Target, a bacterial HicA family addiction module toxin: MAKKHPNKEIQNAIDYAVAKNWRIVDSGKSSHAWGRLKCPESSRMGCIISVWSTPRVPVNHARQIIRTVDKCTHS

Starting nanobody: QVQLQESGGGLVQPGGSLRLSCAASGGTFDRYVMSWVRQAPGEGREWVSSILWDTGKIFYADSVKGRFTIARDNVKNTLYLLMDSLKSDDTAVYYCAKGEIGYKGEEYHHWGQGTQVTVSS

Folding the sequences together gives this model.
Amino acid sequence: MAKKHPNKEIQNAIDYAVAKNWRIVDSGKSSHAWGRLKCPESSRMGCIISVWSTPRVPVNHARQIIRTVDKCTHS
Amino acid sequence: QVQLQESGGGLVQPGGSLRLSCAASGGTFDRYVMSWVRQAPGEGREWVSSILWDTGKIFYADSVKGRFTIARDNVKNTLYLLMDSLKSDDTAVYYCAKGEIGYKGEEYHHWGQGTQVTVSS
Repeated sequence: MAKKHPNKEIQNAIDYAVAKNWRIVDSGKSSHAWGRLKCPESSRMGCIISVWSTPRVPVNHARQIIRTVDKCTHS
Repeated sequence: QVQLQESGGGLVQPGGSLRLSCAASGGTFDRYVMSWVRQAPGEGREWVSSILWDTGKIFYADSVKGRFTIARDNVKNTLYLLMDSLKSDDTAVYYCAKGEIGYKGEEYHHWGQGTQVTVSS
């Protein structure tokens, strides 16, 4: 695990995504994004979600990540 | 080359227990995700459980939570799935899979050949 999110709920959602074979992708130069998560589908049909460094409501952001991972049918 | 070999499947009655093993050769479990995935006849693959090797963090699908236990042995490079309270819906081929964290656009899953679990009344 290369880097860690400062919020515990969001870190748990990231770990959940990784456990389901999602990939962590660098956010590039944006200071607002911690990174992105991409599903196992490597084509442009794959799912992607941005993970924010300081979302206004961290628990809601974590839930959004988990819902996106759960809805994905790629794998 | 990484090779994964599952074993421990079989026929059991509902309520029974099994322990699946996945032996890895040609690699290590250092910075990887190790997973169990199952496929029932005529169905897509269903994720069952994973362990993040570097932290030991464990996740389960809701359908198996409380009944299945994932475990590891770092000395033997072996992943286990302890299955209790088995139901007919647990009938499937169970695959062990190894994935690498963090590489762009690459599929890193190595898959075993699978082991059959059959739960019949």

The site centres on a target helix carrying Asn12, Asp15, Tyr16, Val18, Ala19 and Lys20. A turn at Asn21 and Trp22 leads into a strand with Arg23 and Ile24, and the target's N-terminus lies nearby. Numbering is sequential along each chain, with no antibody scheme applied. All structures and effects here come from a computational prediction, and no binding has been measured.

At the start, target Ala19 is surrounded by the nanobody's Val33, Ser50, Leu52 and Phe59. Nanobody Lys57 forms a salt bridge with target Asp15, framework Trp47 rests on target Tyr16 and Lys20, and CDR3 His109 meets target Asn21. Each mutant is built on and compared with the baseline, the best design so far. Mutations are always in the nanobody and come in pairs, so explanations for single residues are inferences.

The first mutant has tryptophan in place of Leu52 in CDR2 and methionine in place of Gly105 in CDR3. Predicted affinity decreases sharply. Leu52 lies against target Asp15 and Ala19, while Gly105 only grazes target Arg23. The mutant has no reliable binding pose, so it is unclear which larger side chain is the problem.

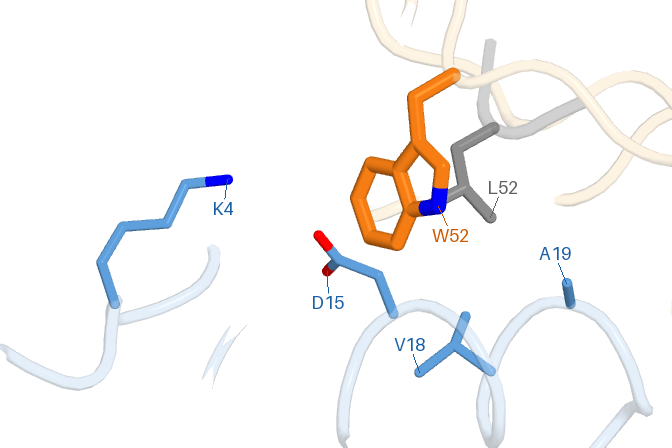
Tryptophan (orange) in place of Leu52 (gray), with target Lys4, Asp15, Val18 and Ala19 in blue. Each close-up shows one of several predicted models, with close polar atoms joined by dashes; a bond that most other predictions lack is treated as absent in the text.

With lysine in place of Arg31 in CDR1 and glutamate in place of Gly105, the predicted effect is negative. The original residues make only glancing contact, with target Met1 and Arg23 respectively. Glutamate near an arginine looks attractive on paper, but the modelled complex is too uncertain to support a salt bridge.

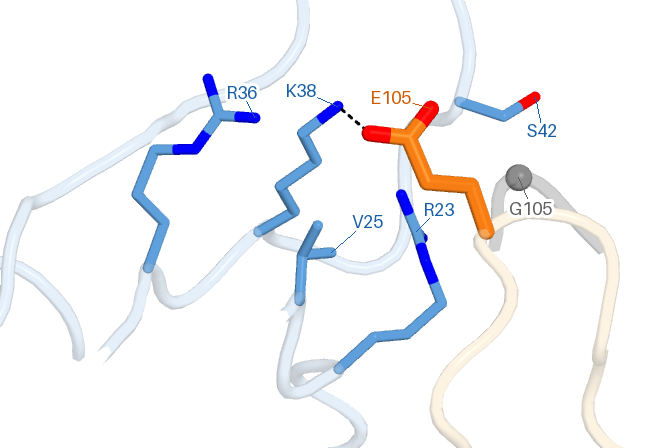
Glutamate in place of Gly105, with target Arg23, Arg36 and Lys38.

Next come tryptophan in place of Leu52 and tyrosine in place of Glu107 in CDR3. Predicted affinity increases, and this becomes the baseline. Trp52 packs against target Asp15 and Val18 and hydrogen bonds to the Asp15 backbone, which a leucine side chain cannot do. Where Glu107 hardly reaches target Pro40, Tyr107 lies on target Val18, Asn21 and Arg23 and hydrogen bonds to Asn21. Both rings offer a broad surface with a polar group, which plausibly suits this partly polar patch.

Elsewhere, nanobody Arg31 gains a salt bridge to target Asp15 and nanobody Ser35 a hydrogen bond to the target Ala19 backbone, while the nanobody's Val33, Lys57 and Phe59 lose some packing. Since Trp52 is accommodated here, the first mutant's decrease probably involves Met105 or the absence of Tyr107.

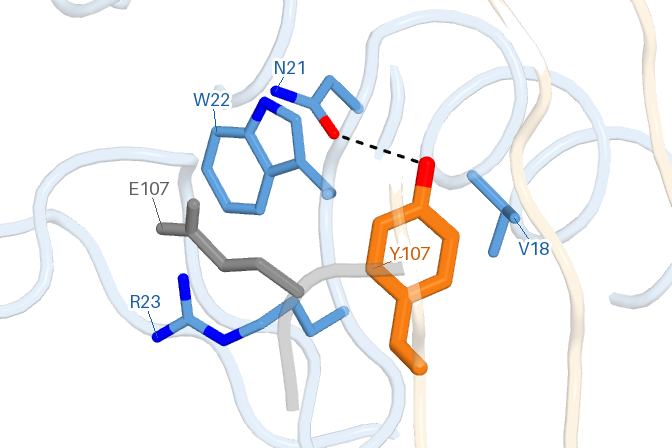
Tyrosine in place of Glu107, superposed, with target Val18, Asn21, Trp22 and Arg23.

Methionine in place of Ser35 in CDR1, with valine in place of Ser50 in CDR2, has a strongly negative predicted effect. Both serines hydrogen bond to the backbone of target Ala19. Their replacements are bulkier and lack hydroxyls, so they may crowd the helix, though no dependable pose confirms it.

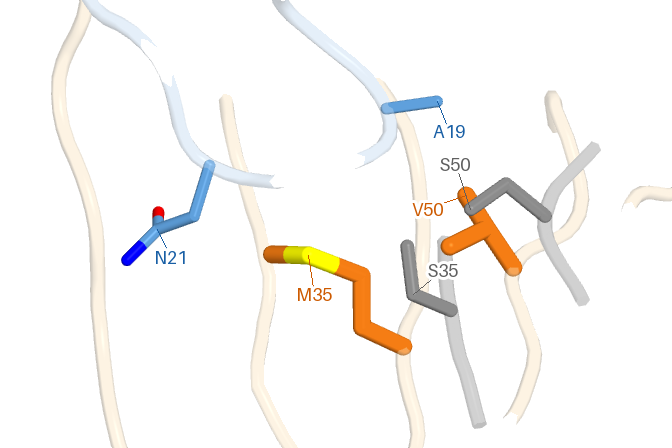
Valine in place of Ser50 and methionine in place of Ser35, with target Ala19 and Asn21.

Put valine in place of Thr55 in CDR2 and threonine in place of Gly102 in CDR3, and predicted affinity decreases greatly. Thr55 has no consistent target contact and Gly102 just brushes target Ala2, yet the mutant cannot be placed with confidence. The contacts don't explain this; perhaps the loop needs glycine's flexibility.

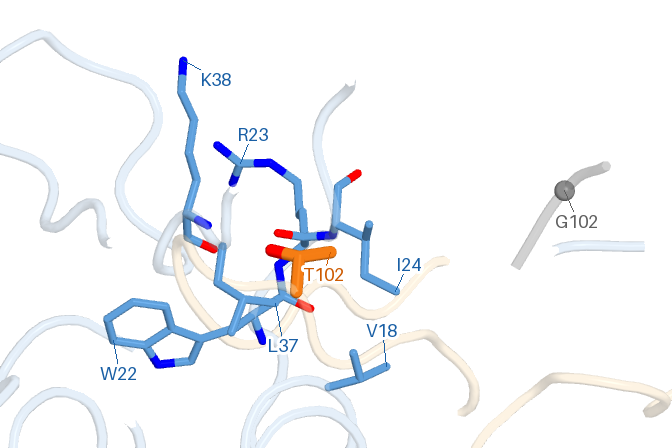
Threonine in place of Gly102, superposed, with target Val18, Trp22, Arg23 and Ile24.

For asparagine in place of Phe59 in CDR2 and glutamine in place of His109, the predicted effect is large and negative. Phe59 spans target Asn12, Asp15 and Tyr16, and His109 both touches and hydrogen bonds to target Asn21. The new contacts are uncertain, but a small amide is unlikely to cover the helix as a phenyl ring does.

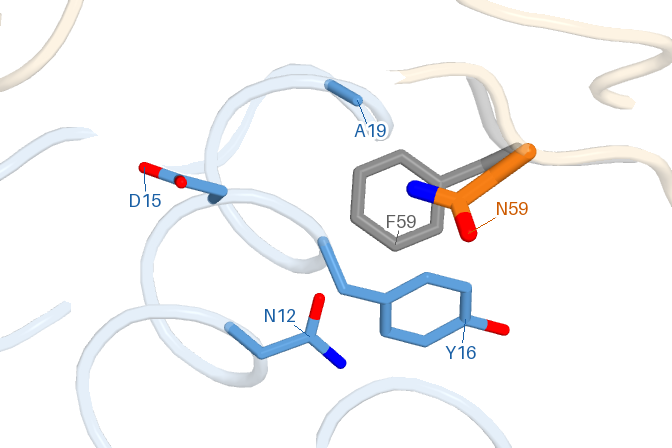
Asparagine in place of Phe59, superposed, with target Asn12, Asp15, Tyr16 and Ala19.

Another mutant combines glutamine in place of Thr55 with tyrosine in place of Lys57, both in CDR2. Predicted affinity decreases steeply, and no clear pose emerges. Neutral tyrosine cannot keep lysine's salt bridge to target Asp15, which makes position 57 the likelier cause.

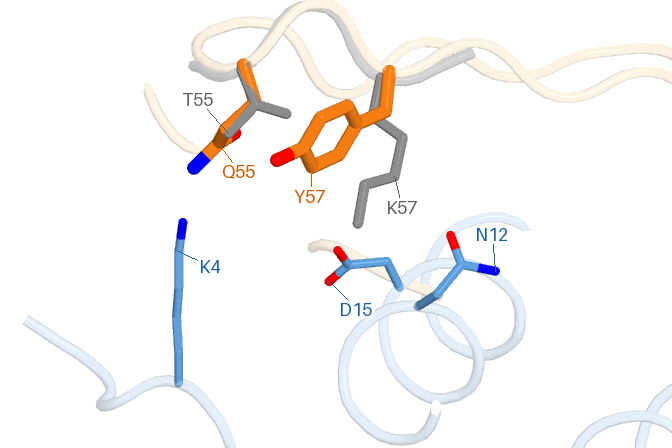
Tyrosine in place of Lys57 and glutamine in place of Thr55, superposed, with target Lys4, Asn12 and Asp15.

Histidine in place of Trp52 and serine in place of Tyr107 give a strongly negative predicted effect. The two original rings both touch target Val18, and each makes a hydrogen bond. Shrinking them together probably removes too much contact surface, although the mutant's pose is too doubtful to check.

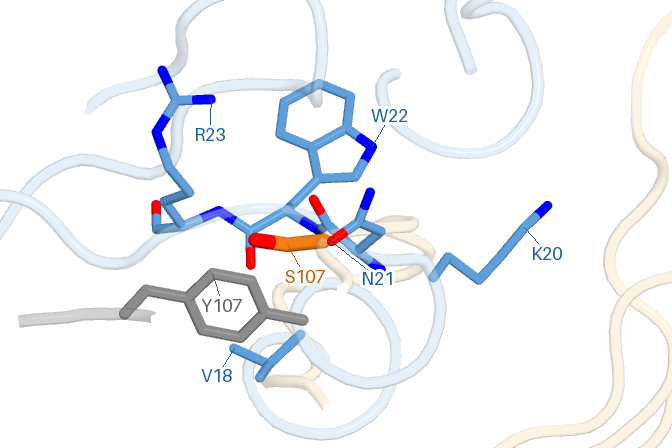
Serine in place of Tyr107, superposed, with target Val18, Asn21 and Arg23.

With valine in place of Ser35 and histidine in place of Lys57, there is a large decrease in predicted affinity and no settled pose. Valine cannot reproduce serine's hydrogen bond to the target Ala19 backbone. Histidine, shorter than lysine and mostly uncharged at neutral pH, is presumably a poorer partner for target Asp15.

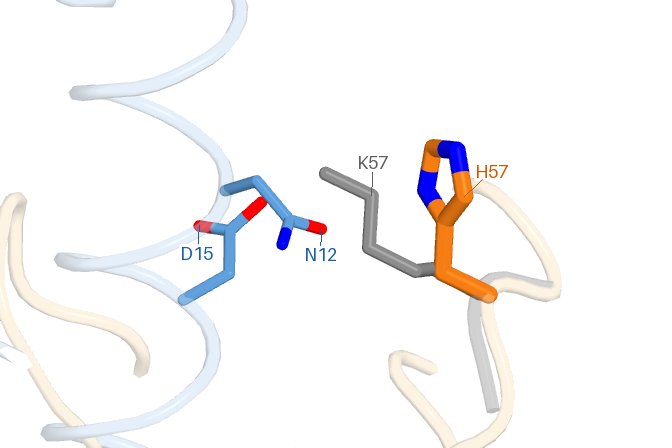
Histidine in place of Lys57, superposed, with target Asn12 and Asp15.

Now take tyrosine in place of Gly105 and serine in place of Tyr107. The predicted effect is positive, and both mutations enter the baseline. Gly105 only skims target Ile24, whereas Tyr105 reaches the target's N-terminus, packing on Ala2 and Lys3 and hydrogen bonding to the Lys3 backbone. Ser107 gives up the contacts with target Val18, Asn21 and Arg23 but bonds to the backbone of target Ile24. So serine is tolerated at 107 with Trp52 and Tyr105 present, perhaps because CDR3 now holds the target's backbone in separate places.

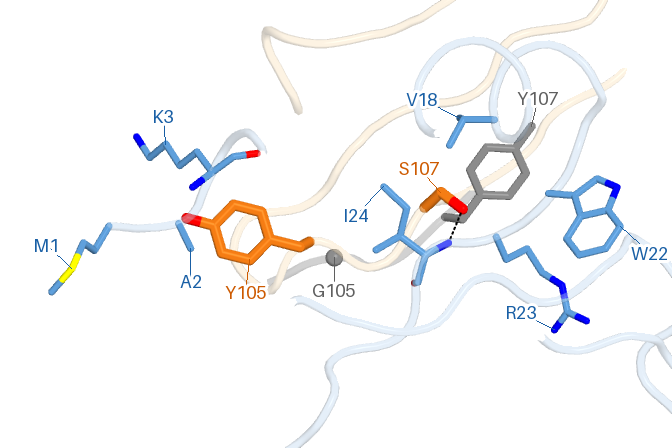
Serine in place of Tyr107 and tyrosine in place of Gly105, with target Ala2, Lys3, Arg23 and Ile24.

Methionine in place of Phe59, together with aspartate in place of Glu106 in CDR3, decreases predicted affinity. Met59 keeps target Asp15 and Tyr16 but loses Asn12, while position 106 trades a faint touch on target Ile24 for packing on Arg23. The pose also shifts. Nanobody Arg31 loses its salt bridge, and target Ala19 loses packing from nanobody Val33 and a hydrogen bond from Ser50. New contacts, including one from nanobody Tyr108 to the target Ala19 backbone, apparently do not compensate.

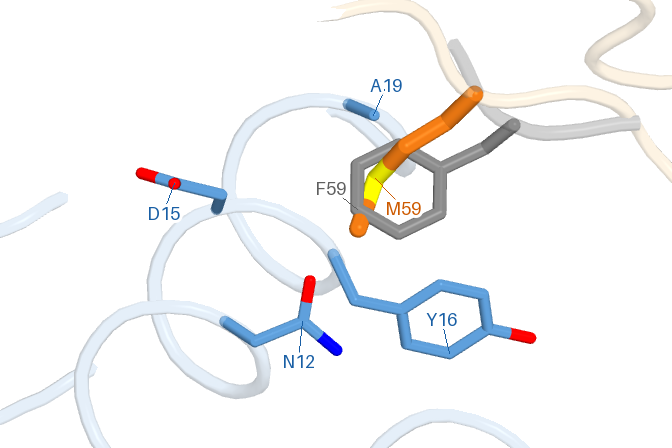
Methionine in place of Phe59, with target Asn12, Asp15, Tyr16 and Ala19.

The next pair is isoleucine in place of Trp52 and glycine in place of Tyr105. Its predicted effect is strongly negative. Ile52 still touches target Asp15, but without the backbone hydrogen bond or the contact with target Val18. Gly105 scarcely reaches target Lys3 and Ile24. Each position loses both packing and a hydrogen bond, so both may contribute.

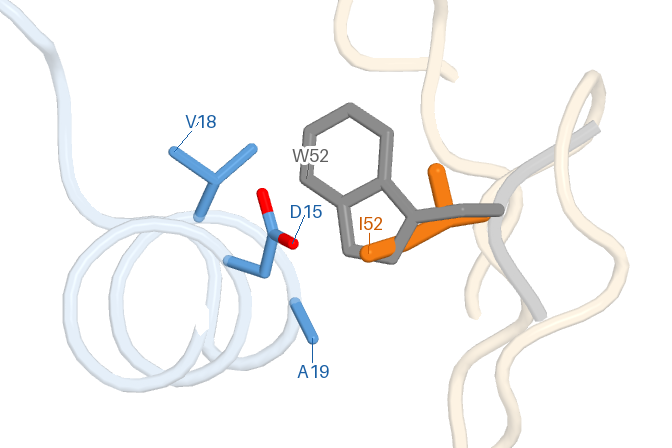
Isoleucine in place of Trp52, with target Asp15, Val18 and Ala19.

When threonine goes in place of Ser50 and proline in place of Trp52, predicted affinity decreases sharply, leaving no trustworthy pose. Threonine keeps a hydroxyl but adds a methyl close to target Ala19. Proline cannot supply tryptophan's hydrogen bond to target Asp15 and may distort CDR2.

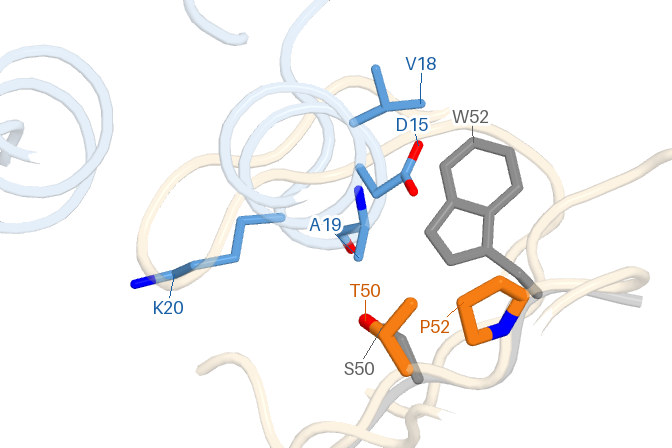
Proline in place of Trp52 and threonine in place of Ser50, superposed, with target Asp15, Val18 and Ala19.

Arginine in place of Phe59 and tyrosine in place of His109 have a large negative predicted effect. In this baseline, His109 hydrogen bonds to target Asn21 and the backbone of target Trp22, an arrangement the longer tyrosine may not fit. Arginine puts a flexible, charged chain where a ring lies along the helix. With the pose unresolved, either could be responsible.

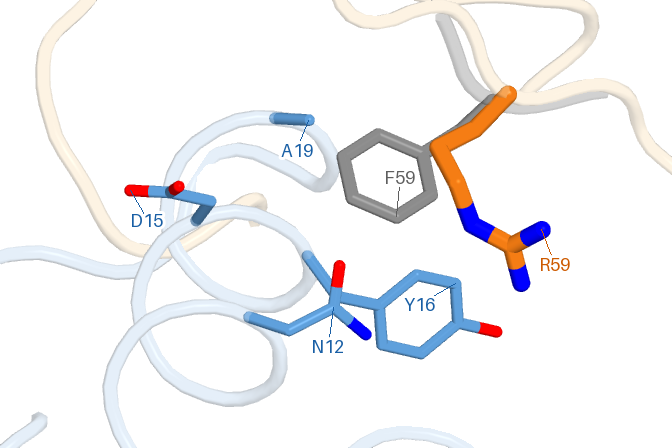
Arginine in place of Phe59, superposed, with target Asn12, Asp15 and Tyr16.

With threonine in place of Gly99 and tyrosine in place of Ser107, both in CDR3, predicted affinity increases, and the pair is carried forward. Tyr107 keeps the hydrogen bond to the target Ile24 backbone and adds packing on target Arg23, whose long, flat-ended side chain is a natural partner for a ring. Position 99 goes from no regular contact to a light touch on target Asn21. Nanobody Lys57 gains packing on target Asp15, while Ser50 lets go of target Ala19 and Tyr105 stops packing on target Lys3. Tyr107 is the more visible contributor, but Thr99 could help by shaping the loop.

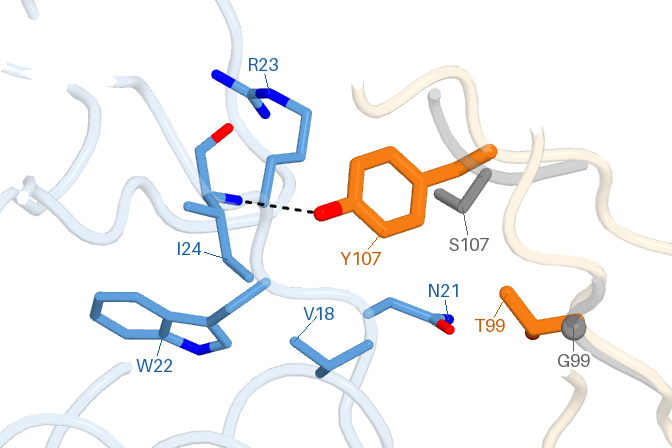
Tyrosine in place of Ser107 and threonine in place of Gly99, superposed, with target Asn21, Arg23 and Ile24.

Tyrosine in place of Lys57 and methionine in place of Phe59 greatly decrease predicted affinity. No convincing pose results, but the likely costs are the salt bridge to target Asp15 and the ring across target Asn12, Asp15 and Tyr16.

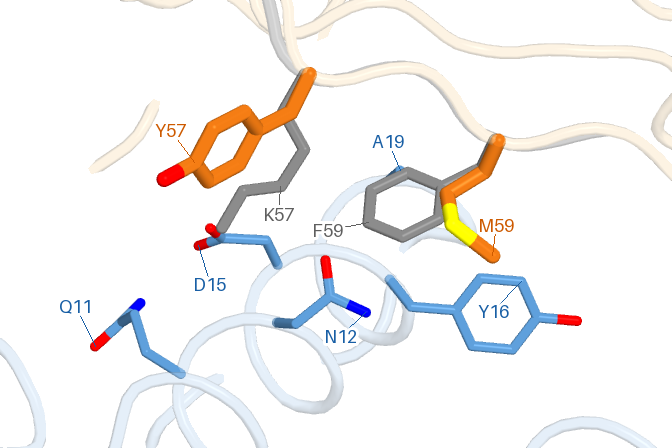
Tyrosine in place of Lys57 and methionine in place of Phe59, superposed, with target Asn12, Asp15 and Tyr16.

The best design overall has tryptophan in place of Leu52, threonine in place of Gly99, and tyrosines in place of Gly105 and Glu107. Its predicted affinity is far higher than the starting nanobody's, and its interface is modelled with confidence.

Its sequence: QVQLQESGGGLVQPGGSLRLSCAASGGTFDRYVMSWVRQAPGEGREWVSSIWWDTGKIFYADSVKGRFTIARDNVKNTLYLLMDSLKSDDTAVYYCAKTEIGYKYEYYHHWGQGTQVTVSS

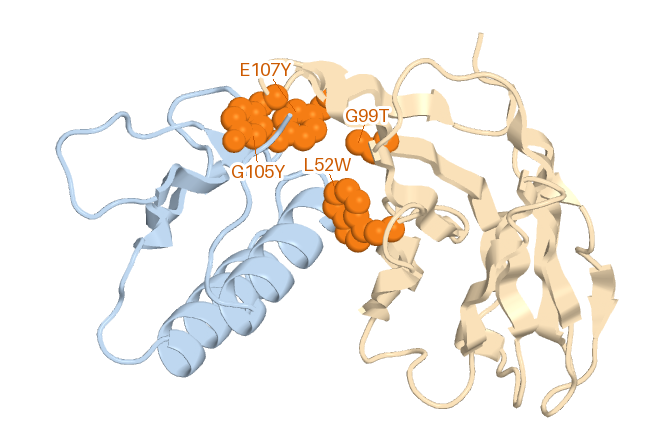
The final complex, with the target pale blue, the nanobody pale orange and the side chains that differ from the start as orange spheres.

Against this target, the predictions favor aromatic cover along the helix: nanobody Trp52 on target Asp15 and Val18, Phe59 across target Asn12, Asp15 and Tyr16, and Trp47 on target Tyr16 and Lys20. They also favor positive charge at nanobody positions 31 and 57 to meet target Asp15, and compact residues at 33, 35 and 50 around target Ala19. In CDR3, the preferred combination is tyrosines at 105 and 107, which add packing and hydrogen bond to the backbone of target Lys3 and Ile24, with His109 on target Asn21.

With the caveat that every mutation has a partner, the predictions argue against neutralizing Lys57, removing the ring at 59, shrinking Trp52, enlarging Ser35 or Ser50, replacing His109, or putting methionine or glutamate at 105. Changes at nanobody positions 55 and 102 also deserve caution, despite their minimal contact with the target.